# Designing a minibinder for an archaeal GIY-YIG domain protein

Target, a GIY-YIG domain-containing protein from Archaea: MEPQSNCPGIYTLVLYMSRAQEMQIGSLGVLGFEPGYYSYTGSARGPGGLKRVDRHIQVLLGQKKTRRWHIDYLLPHTSLLQAFVTRTTLNLECQIAASIGERLEPIRGFGCTDCRCISHLHYSDDLPGMLEAVGQAHHEHGSDM

Starting binder, 67 residues: NRADFEFRYRQFQQTMQMLQRLINEARRELPSGSPEARERYERLKAMERDVYRAFEVFLRRMRAQLQ

Here is the predicted structure of the unmutated complex.
Amino acid sequence: MEPQSNCPGIYTLVLYMSRAQEMQIGSLGVLGFEPGYYSYTGSARGPGGLKRVDRHIQVLLGQKKTRRWHIDYLLPHTSLLQAFVTRTTLNLECQIAASIGERLEPIRGFGCTDCRCISHLHYSDDLPGMLEAVGQAHHEHGSDM
Amino acid sequence: NRADFEFRYRQFQQTMQMLQRLINEARRELPSGSPEARERYERLKAMERDVYRAFEVFLRRMRAQLQ
């Protein structure tokens, strides 16, 4: 049962940060982060498919030092609580991020280098609320066909 | 509702399957004696517990709705 690794899709990582921190986030500059929960939405529609989620875990664990995306700067300071996946070839990343943003505070501009979304990273101090917002966004957009 | 529970349970299972694969890979590196390999393994085991606890948050919310 390995179809997730090679399949195209849209994912959201729900991350936990245990302490307040300031970080340089690539070209966004120095941003402050509160303790709590963060959701990051990304696309894995390229040749490697959902193997990109594995790469994110490698960055989080310190196995990979490359800082290519904004999320790469944040990941080492977090732990994972869940990965939501919608298997699709469709470009739903912005729609899913926007659906999450209807309920959760955006980290403005995060992950938006080649799109017009408000943000692909959202914050909450309420874990049940975050899990509900992320889950609903993927459930609503994840119709099987 | 049932469809929502089944969707959330499937997402939880996929996350756990990913972590179990990574845990098994990290376990195979432990004989090297590397402190980095040990740290990766322990962090993955901690994440496994965190993922389970996060799913319990969902379960408690579902139970409260059932009365």

The target site spans a helical stretch from Val53 to Leu61, a strand from Ser79 to Val85, and another helical stretch from Leu127 to His139. The binder meets it with two helices. All structures and outcomes here come from computation, not from measured affinities.

Each design makes changes to the binder in the baseline, the best design so far.

## Design 1

Problem: Characterise the binding outcome of Phe7→Leu + Met18→Pro.

Solution: Predicted binding is greatly impaired. In helix 1, Phe7 lies against target Gly135, His138 and His139, whereas leucine reaches only His139. Pro18 gives up methionine's contact with target Ile57 and, lacking a backbone NH, may also distort the helix.

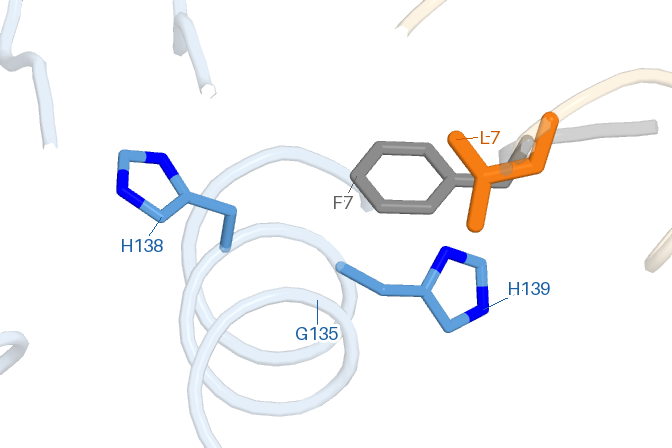
Phe7→Leu beside Gly135, His138 and His139, with the old side chain gray, the new one orange and target residues blue. The close-ups each come from a single predicted structure, whose polar contacts are dashed; the discussion ignores those that don't recur across predictions.

## Design 2

Problem: How does Gln11→His + Arg43→Lys alter the way the binder recognises the target?

Solution: Predicted recognition worsens. His11 keeps glutamine's packing against target Phe84 and its hydrogen bond to the Val85 backbone. In helix 2, Lys43 still touches target Leu61 but loses arginine's bond to the Leu60 backbone. Either change could be responsible.

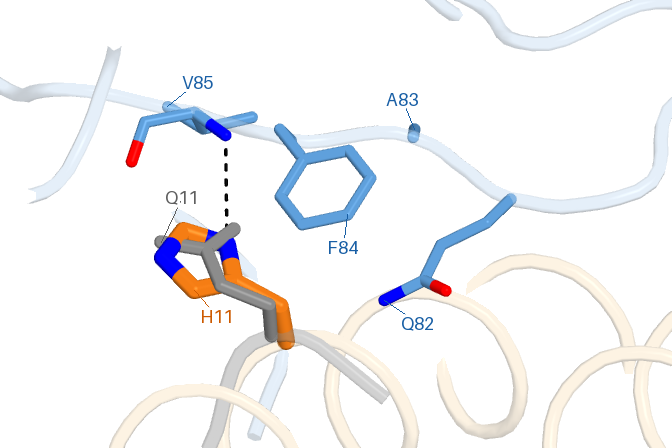
Gln11→His beside target Gln82, Ala83, Phe84 and Val85.

## Design 3

Problem: Is the Phe7→Asn + Arg40→Thr variant predicted to strengthen or weaken binding?

Solution: Neither; predicted binding stays about the same. Asn7 retains only target His139. Thr40 trades packing against target Leu61 and Gln63 for a hydrogen bond to Gln63. Neither large side chain appears essential.

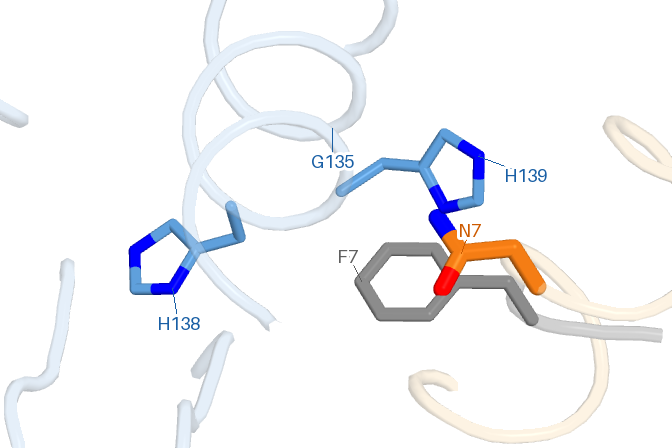
Phe7→Asn beside target Gly135, His138 and His139.

## Design 4

Problem: Any binding penalty from Phe7→Met + Met47→Gln?

Solution: Yes, a large predicted penalty. Met7 keeps target Gly135 and His139. Met47, in helix 2, nestles among target Leu60, Leu61 and Leu80; glutamine loses Leu61, though it touches Ser79 and bonds to the Leu80 backbone. Since design 3 tolerates losing Phe7, a polar amide among these leucines is the likelier cause.

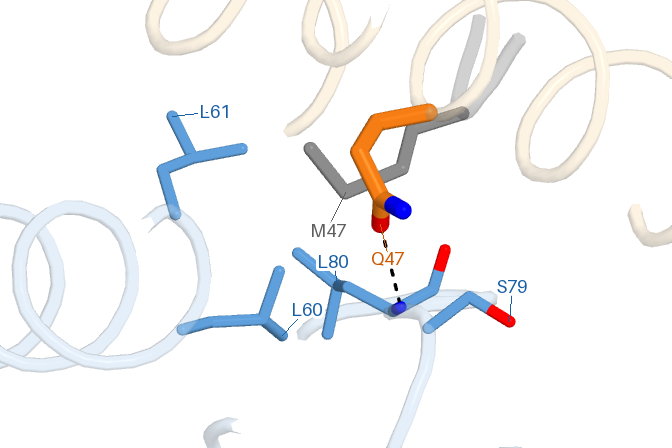
Met47→Gln beside target Leu60, Leu61, Ser79 and Leu80.

## Design 5

Problem: State whether Phe7→His + Gln11→Asn is favourable or unfavourable for binding.

Solution: Strongly unfavourable, as modelled. His7 keeps target His138 and His139 but not Gly135, and the shorter Asn11 preserves both of glutamine's contacts. Binder Arg40 and Met47 slip off target Leu61, but the contacts do not fully explain so large a drop.

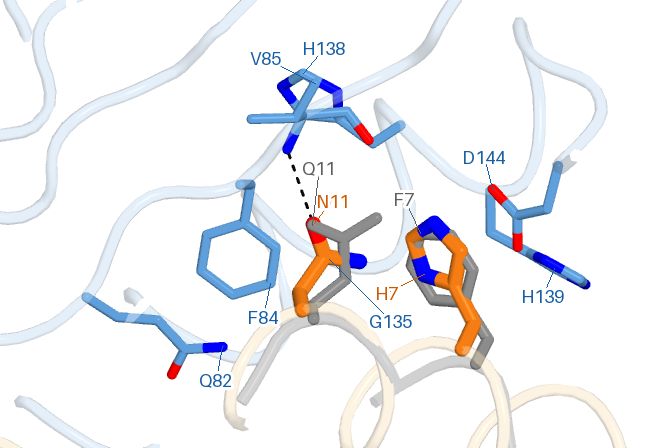
Gln11→Asn + Phe7→His near target Phe84, Val85, His138 and His139.

## Design 6

Problem: Characterise the binding outcome of Arg21→Asn + Arg43→Trp.

Solution: Predicted binding is greatly impaired. Neutral, short Asn21 abandons helix 1's salt bridge with target Asp54. Trp43 rests on target Leu60 and Leu61 without arginine's hydrogen bond, while binder Met47 loses Leu61. Lost charge pairing and crowding are both plausible causes.

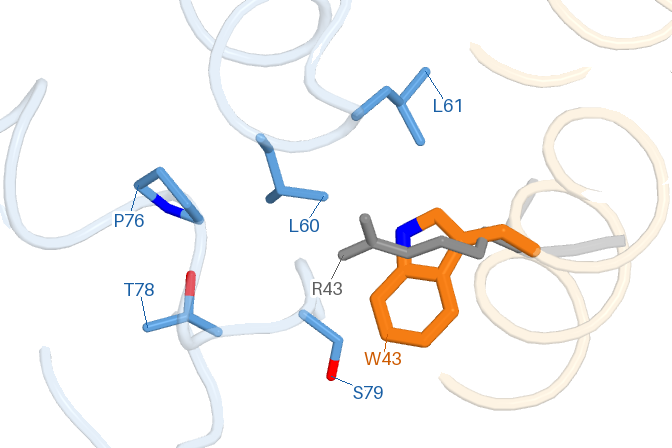
Arg43→Trp near target Leu60, Leu61 and Ser79.

## Design 7

Problem: How does Phe7→His + Arg43→Gly alter recognition of the target?

Solution: Predicted recognition improves, and this pair becomes the baseline. His7 again holds target His138 and His139. Gly43 only grazes target Leu61, while binder Met47 gains target Ile57 and binder Ala54 gains target Leu81. Removing bulk may let helix 2 settle better, so Arg43's hydrogen bond seems dispensable. The shared His7 also casts suspicion on Asn11 in design 5.

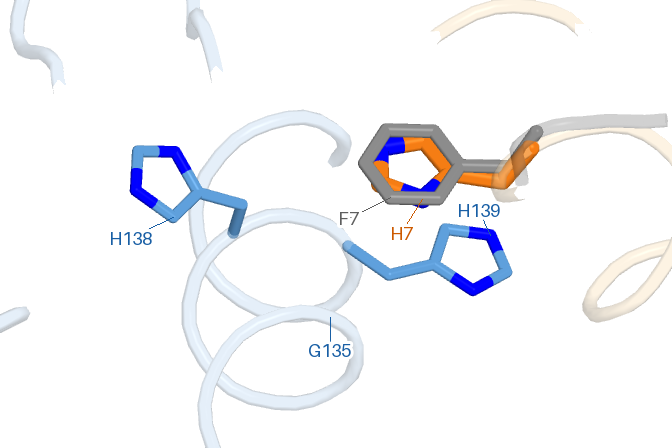
Phe7→His beside target Gly135, His138 and His139.

## Design 8

Problem: Is Gln17→Arg + Ala64→Arg predicted to strengthen or weaken binding?

Solution: Neither; predicted binding stays about the same. Position 17 exchanges contact with target Met1 for a salt bridge with Glu2, which may count for little at an exposed chain end. Position 64 has no lasting target contact before or after.

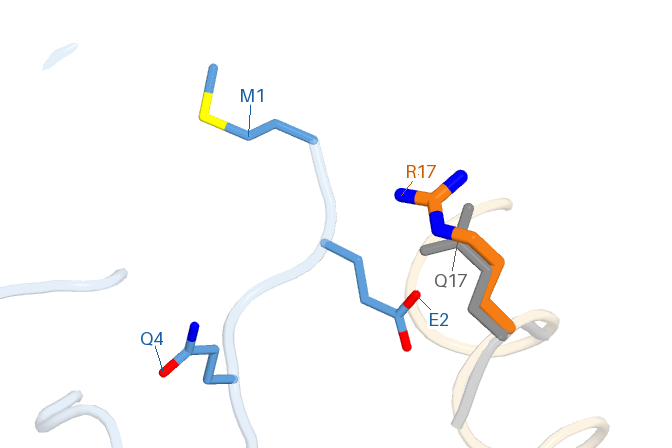
Gln17→Arg beside target Met1, Glu2 and Gln4.

## Design 9

Problem: Any binding penalty from Asp4→Leu + Tyr9→Ala?

Solution: None is predicted, and no bonus either. Early in helix 1, Leu4 packs against target His139, which aspartate only brushes. Neither tyrosine nor alanine at position 9 engages the target steadily.

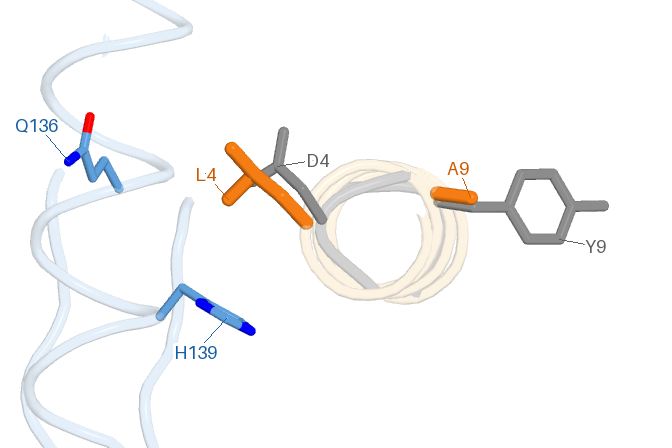
Asp4→Leu + Tyr9→Ala, with target Gln136 and His139.

## Design 10

Problem: State whether Asp4→Leu + Arg61→Glu is favourable or unfavourable.

Solution: Neither; it looks neutral in the prediction. Leu4 again meets target His139. Late in helix 2, Glu61 still touches target Pro128 but loses arginine's backbone hydrogen bond there and its salt bridge with Glu132. Tolerating a charge reversal suggests that this bridge contributes little.

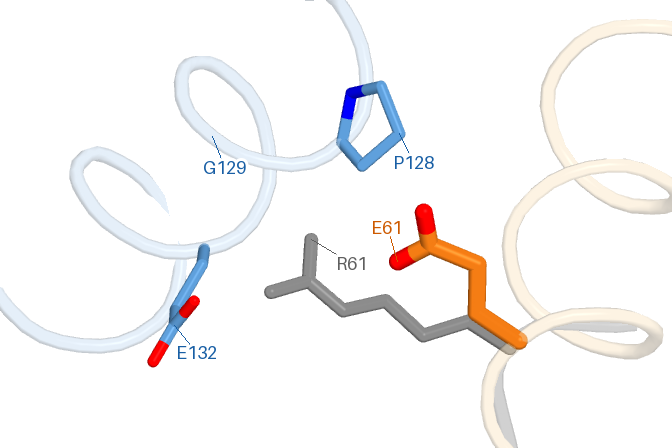
Arg61→Glu beside target Pro128, Gly129 and Glu132.

## Design 11

Problem: Characterise the binding outcome of Asp4→Leu + Thr15→Val.

Solution: Predicted binding is greatly impaired. Leu4, now touching target Gln136 as well as His139, is tolerated in designs 9 and 10, which points to Val15. Threonine packs against target Gln82 and bonds to the Ala83 backbone; valine merely touches Ala83. The two are similar in shape, so the missing hydroxyl probably matters.

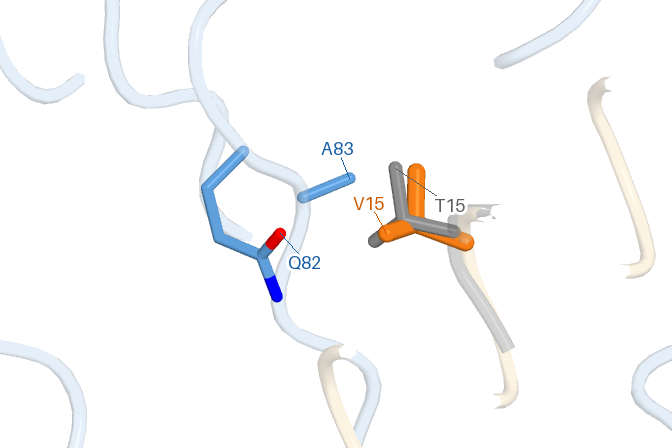
Thr15→Val beside target Gln82 and Ala83.

## Design 12

Problem: How does Gln11→Lys + Ala54→Val alter recognition of the target?

Solution: Predicted recognition worsens sharply, and the binder cannot be placed reliably. In the baseline, Gln11 bonds to the target's Val85 backbone and Ala54 sits against target Leu81. Lysine's charge may suit the strand poorly, or valine may crowd it, but no new contacts are available to decide.

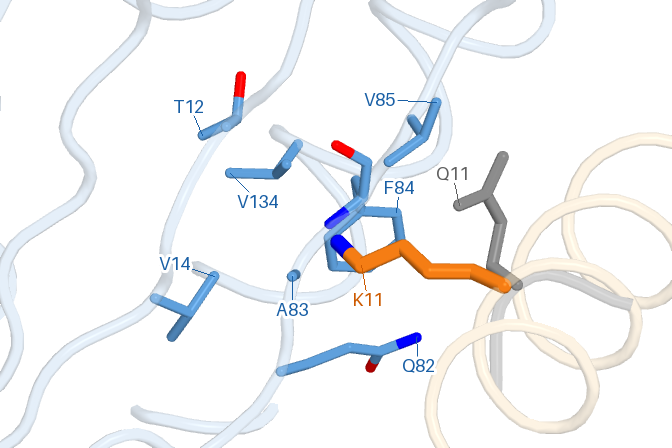
Gln11→Lys laid onto the baseline's pose, near target Ala83, Phe84 and Val85.

## Design 13

Problem: Is Asp4→Gln + His7→Gly predicted to strengthen or weaken binding?

Solution: Neither; predicted binding stays about the same. Gly7 loses target His138 and His139. Meanwhile, Gln4 swaps a faint contact with target His139 for a hydrogen bond to Gln136, and binder Arg10 pairs with target Asp144. These gains may compensate, or position 7 may simply matter little.

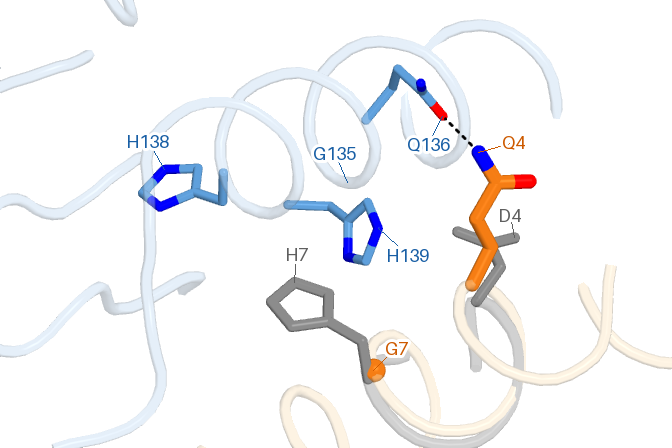
His7→Gly + Asp4→Gln beside target Gly135, Gln136, His138 and His139.

## Design 14

Problem: Any binding penalty from Arg8→Gln + Met18→Leu?

Solution: None; the prediction is a bonus, and both changes join the baseline. Where Arg8 simply touches target Leu131, Gln8 bonds to its backbone and packs against Phe84. Leu18 keeps target Ile57 but loses Val53, and binder Phe58 gains target Leu131. A neutral amide may suit this hydrophobic patch better than a charge, though neither change is tested alone.

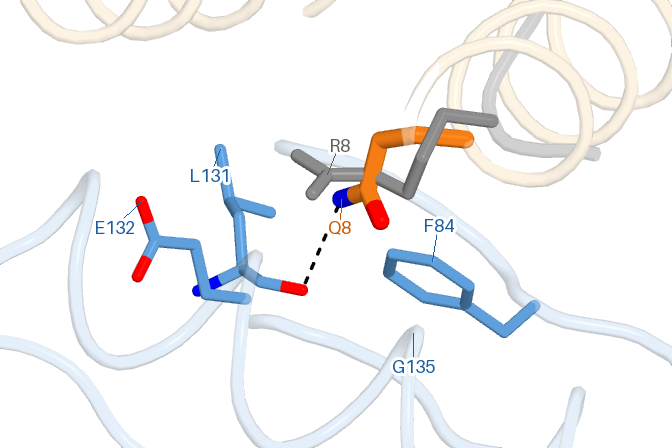
Arg8→Gln beside target Phe84, Leu131, Glu132 and Gly135.

## Design 15

Problem: State whether Leu22→Ser + Arg40→Val is favourable or unfavourable.

Solution: Strongly unfavourable in the prediction, with no dependable binding pose. In the baseline, Leu22 covers target Ile57 and Arg40 leans on target Gln63. Design 3 tolerates threonine at position 40, so losing leucine's hydrophobic bulk is the likelier cause.

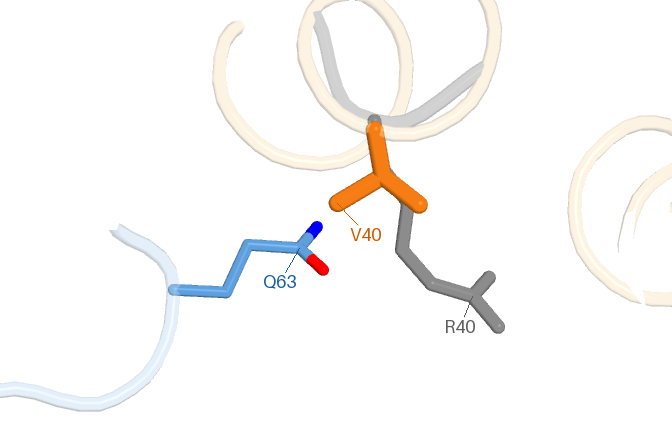
Arg40→Val laid onto the baseline's pose, beside target Gln63.

## Design 16

Problem: Characterise the binding outcome of Gly43→Val + Val51→Met.

Solution: Predicted binding is greatly impaired. Val43 presses on target Leu61, which glycine only grazes, and Met51 extends beyond target Leu81 to Leu80. Binder Met47, however, loses target Ile57 and Leu61, suggesting that its larger neighbours displace it.

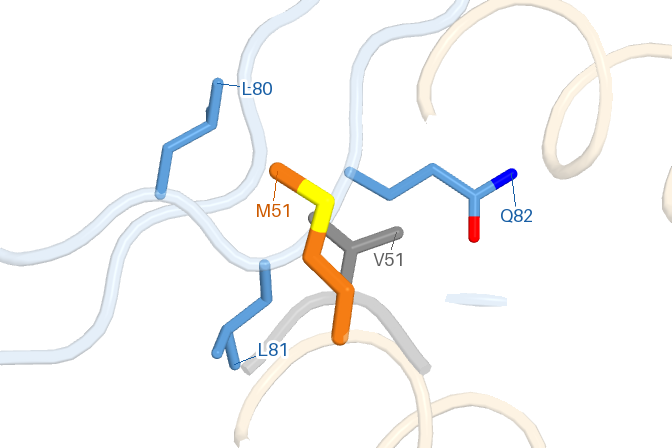
Val51→Met beside target Leu80, Leu81 and Gln82.

## Design 17

Problem: How does Gln8→Ile + Gln11→Leu alter recognition of the target?

Solution: Predicted recognition worsens sharply, leaving the binder's placement uncertain. Both glutamines pack against target Phe84 while bonding to the target backbone, at Leu131 and Val85 respectively. Hydrocarbon side chains cannot form such bonds, which may explain the loss.

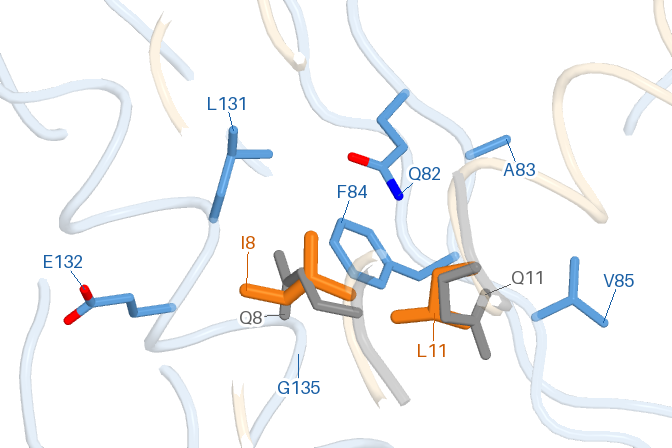
Gln8→Ile + Gln11→Leu laid onto the baseline's pose, near target Phe84, Val85 and Leu131.

## What this target wants from a binder

The best overall is design 14, carrying Phe7→His + Arg8→Gln + Met18→Leu + Arg43→Gly. It is predicted to bind better than the starting binder, with a confidently modelled interface.

Final binder: NRADFEHQYRQFQQTMQLLQRLINEARRELPSGSPEARERYEGLKAMERDVYRAFEVFLRRMRAQLQ

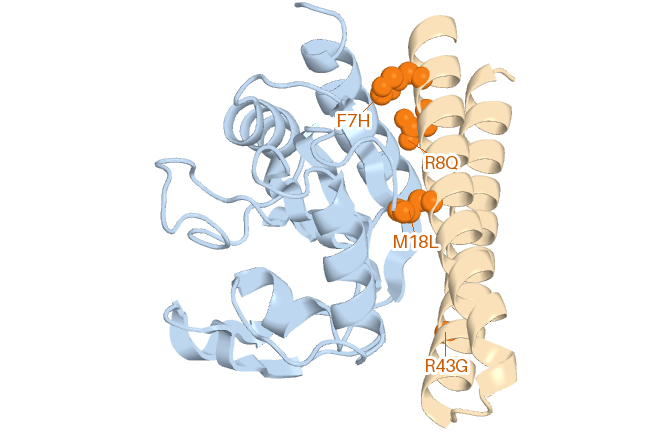
The final complex, with the target pale blue, the binder pale orange and side chains that differ from the start as orange spheres.

The predictions favour polar side chains on helix 1 that reach the target backbone: Gln8 to Leu131, Gln11 to Val85 and Thr15 to Ala83. They also favour hydrophobic cover, with binder Leu18 and Leu22 on target Ile57, Met47 among target Leu60, Leu61 and Leu80, and compact Val51 and Ala54 on target Leu81. Glycine at binder position 43 appears to leave useful room, and Arg21's salt bridge with target Asp54 seems worth keeping. Binder positions 4, 7, 9, 17, 61 and 64 look more forgiving.

Because changes come in pairs, individual blame remains an inference. Still, the predictions argue against replacing Gln11, removing Thr15's hydroxyl, putting proline at 18, making 22 or 47 polar, and adding bulk around Met47.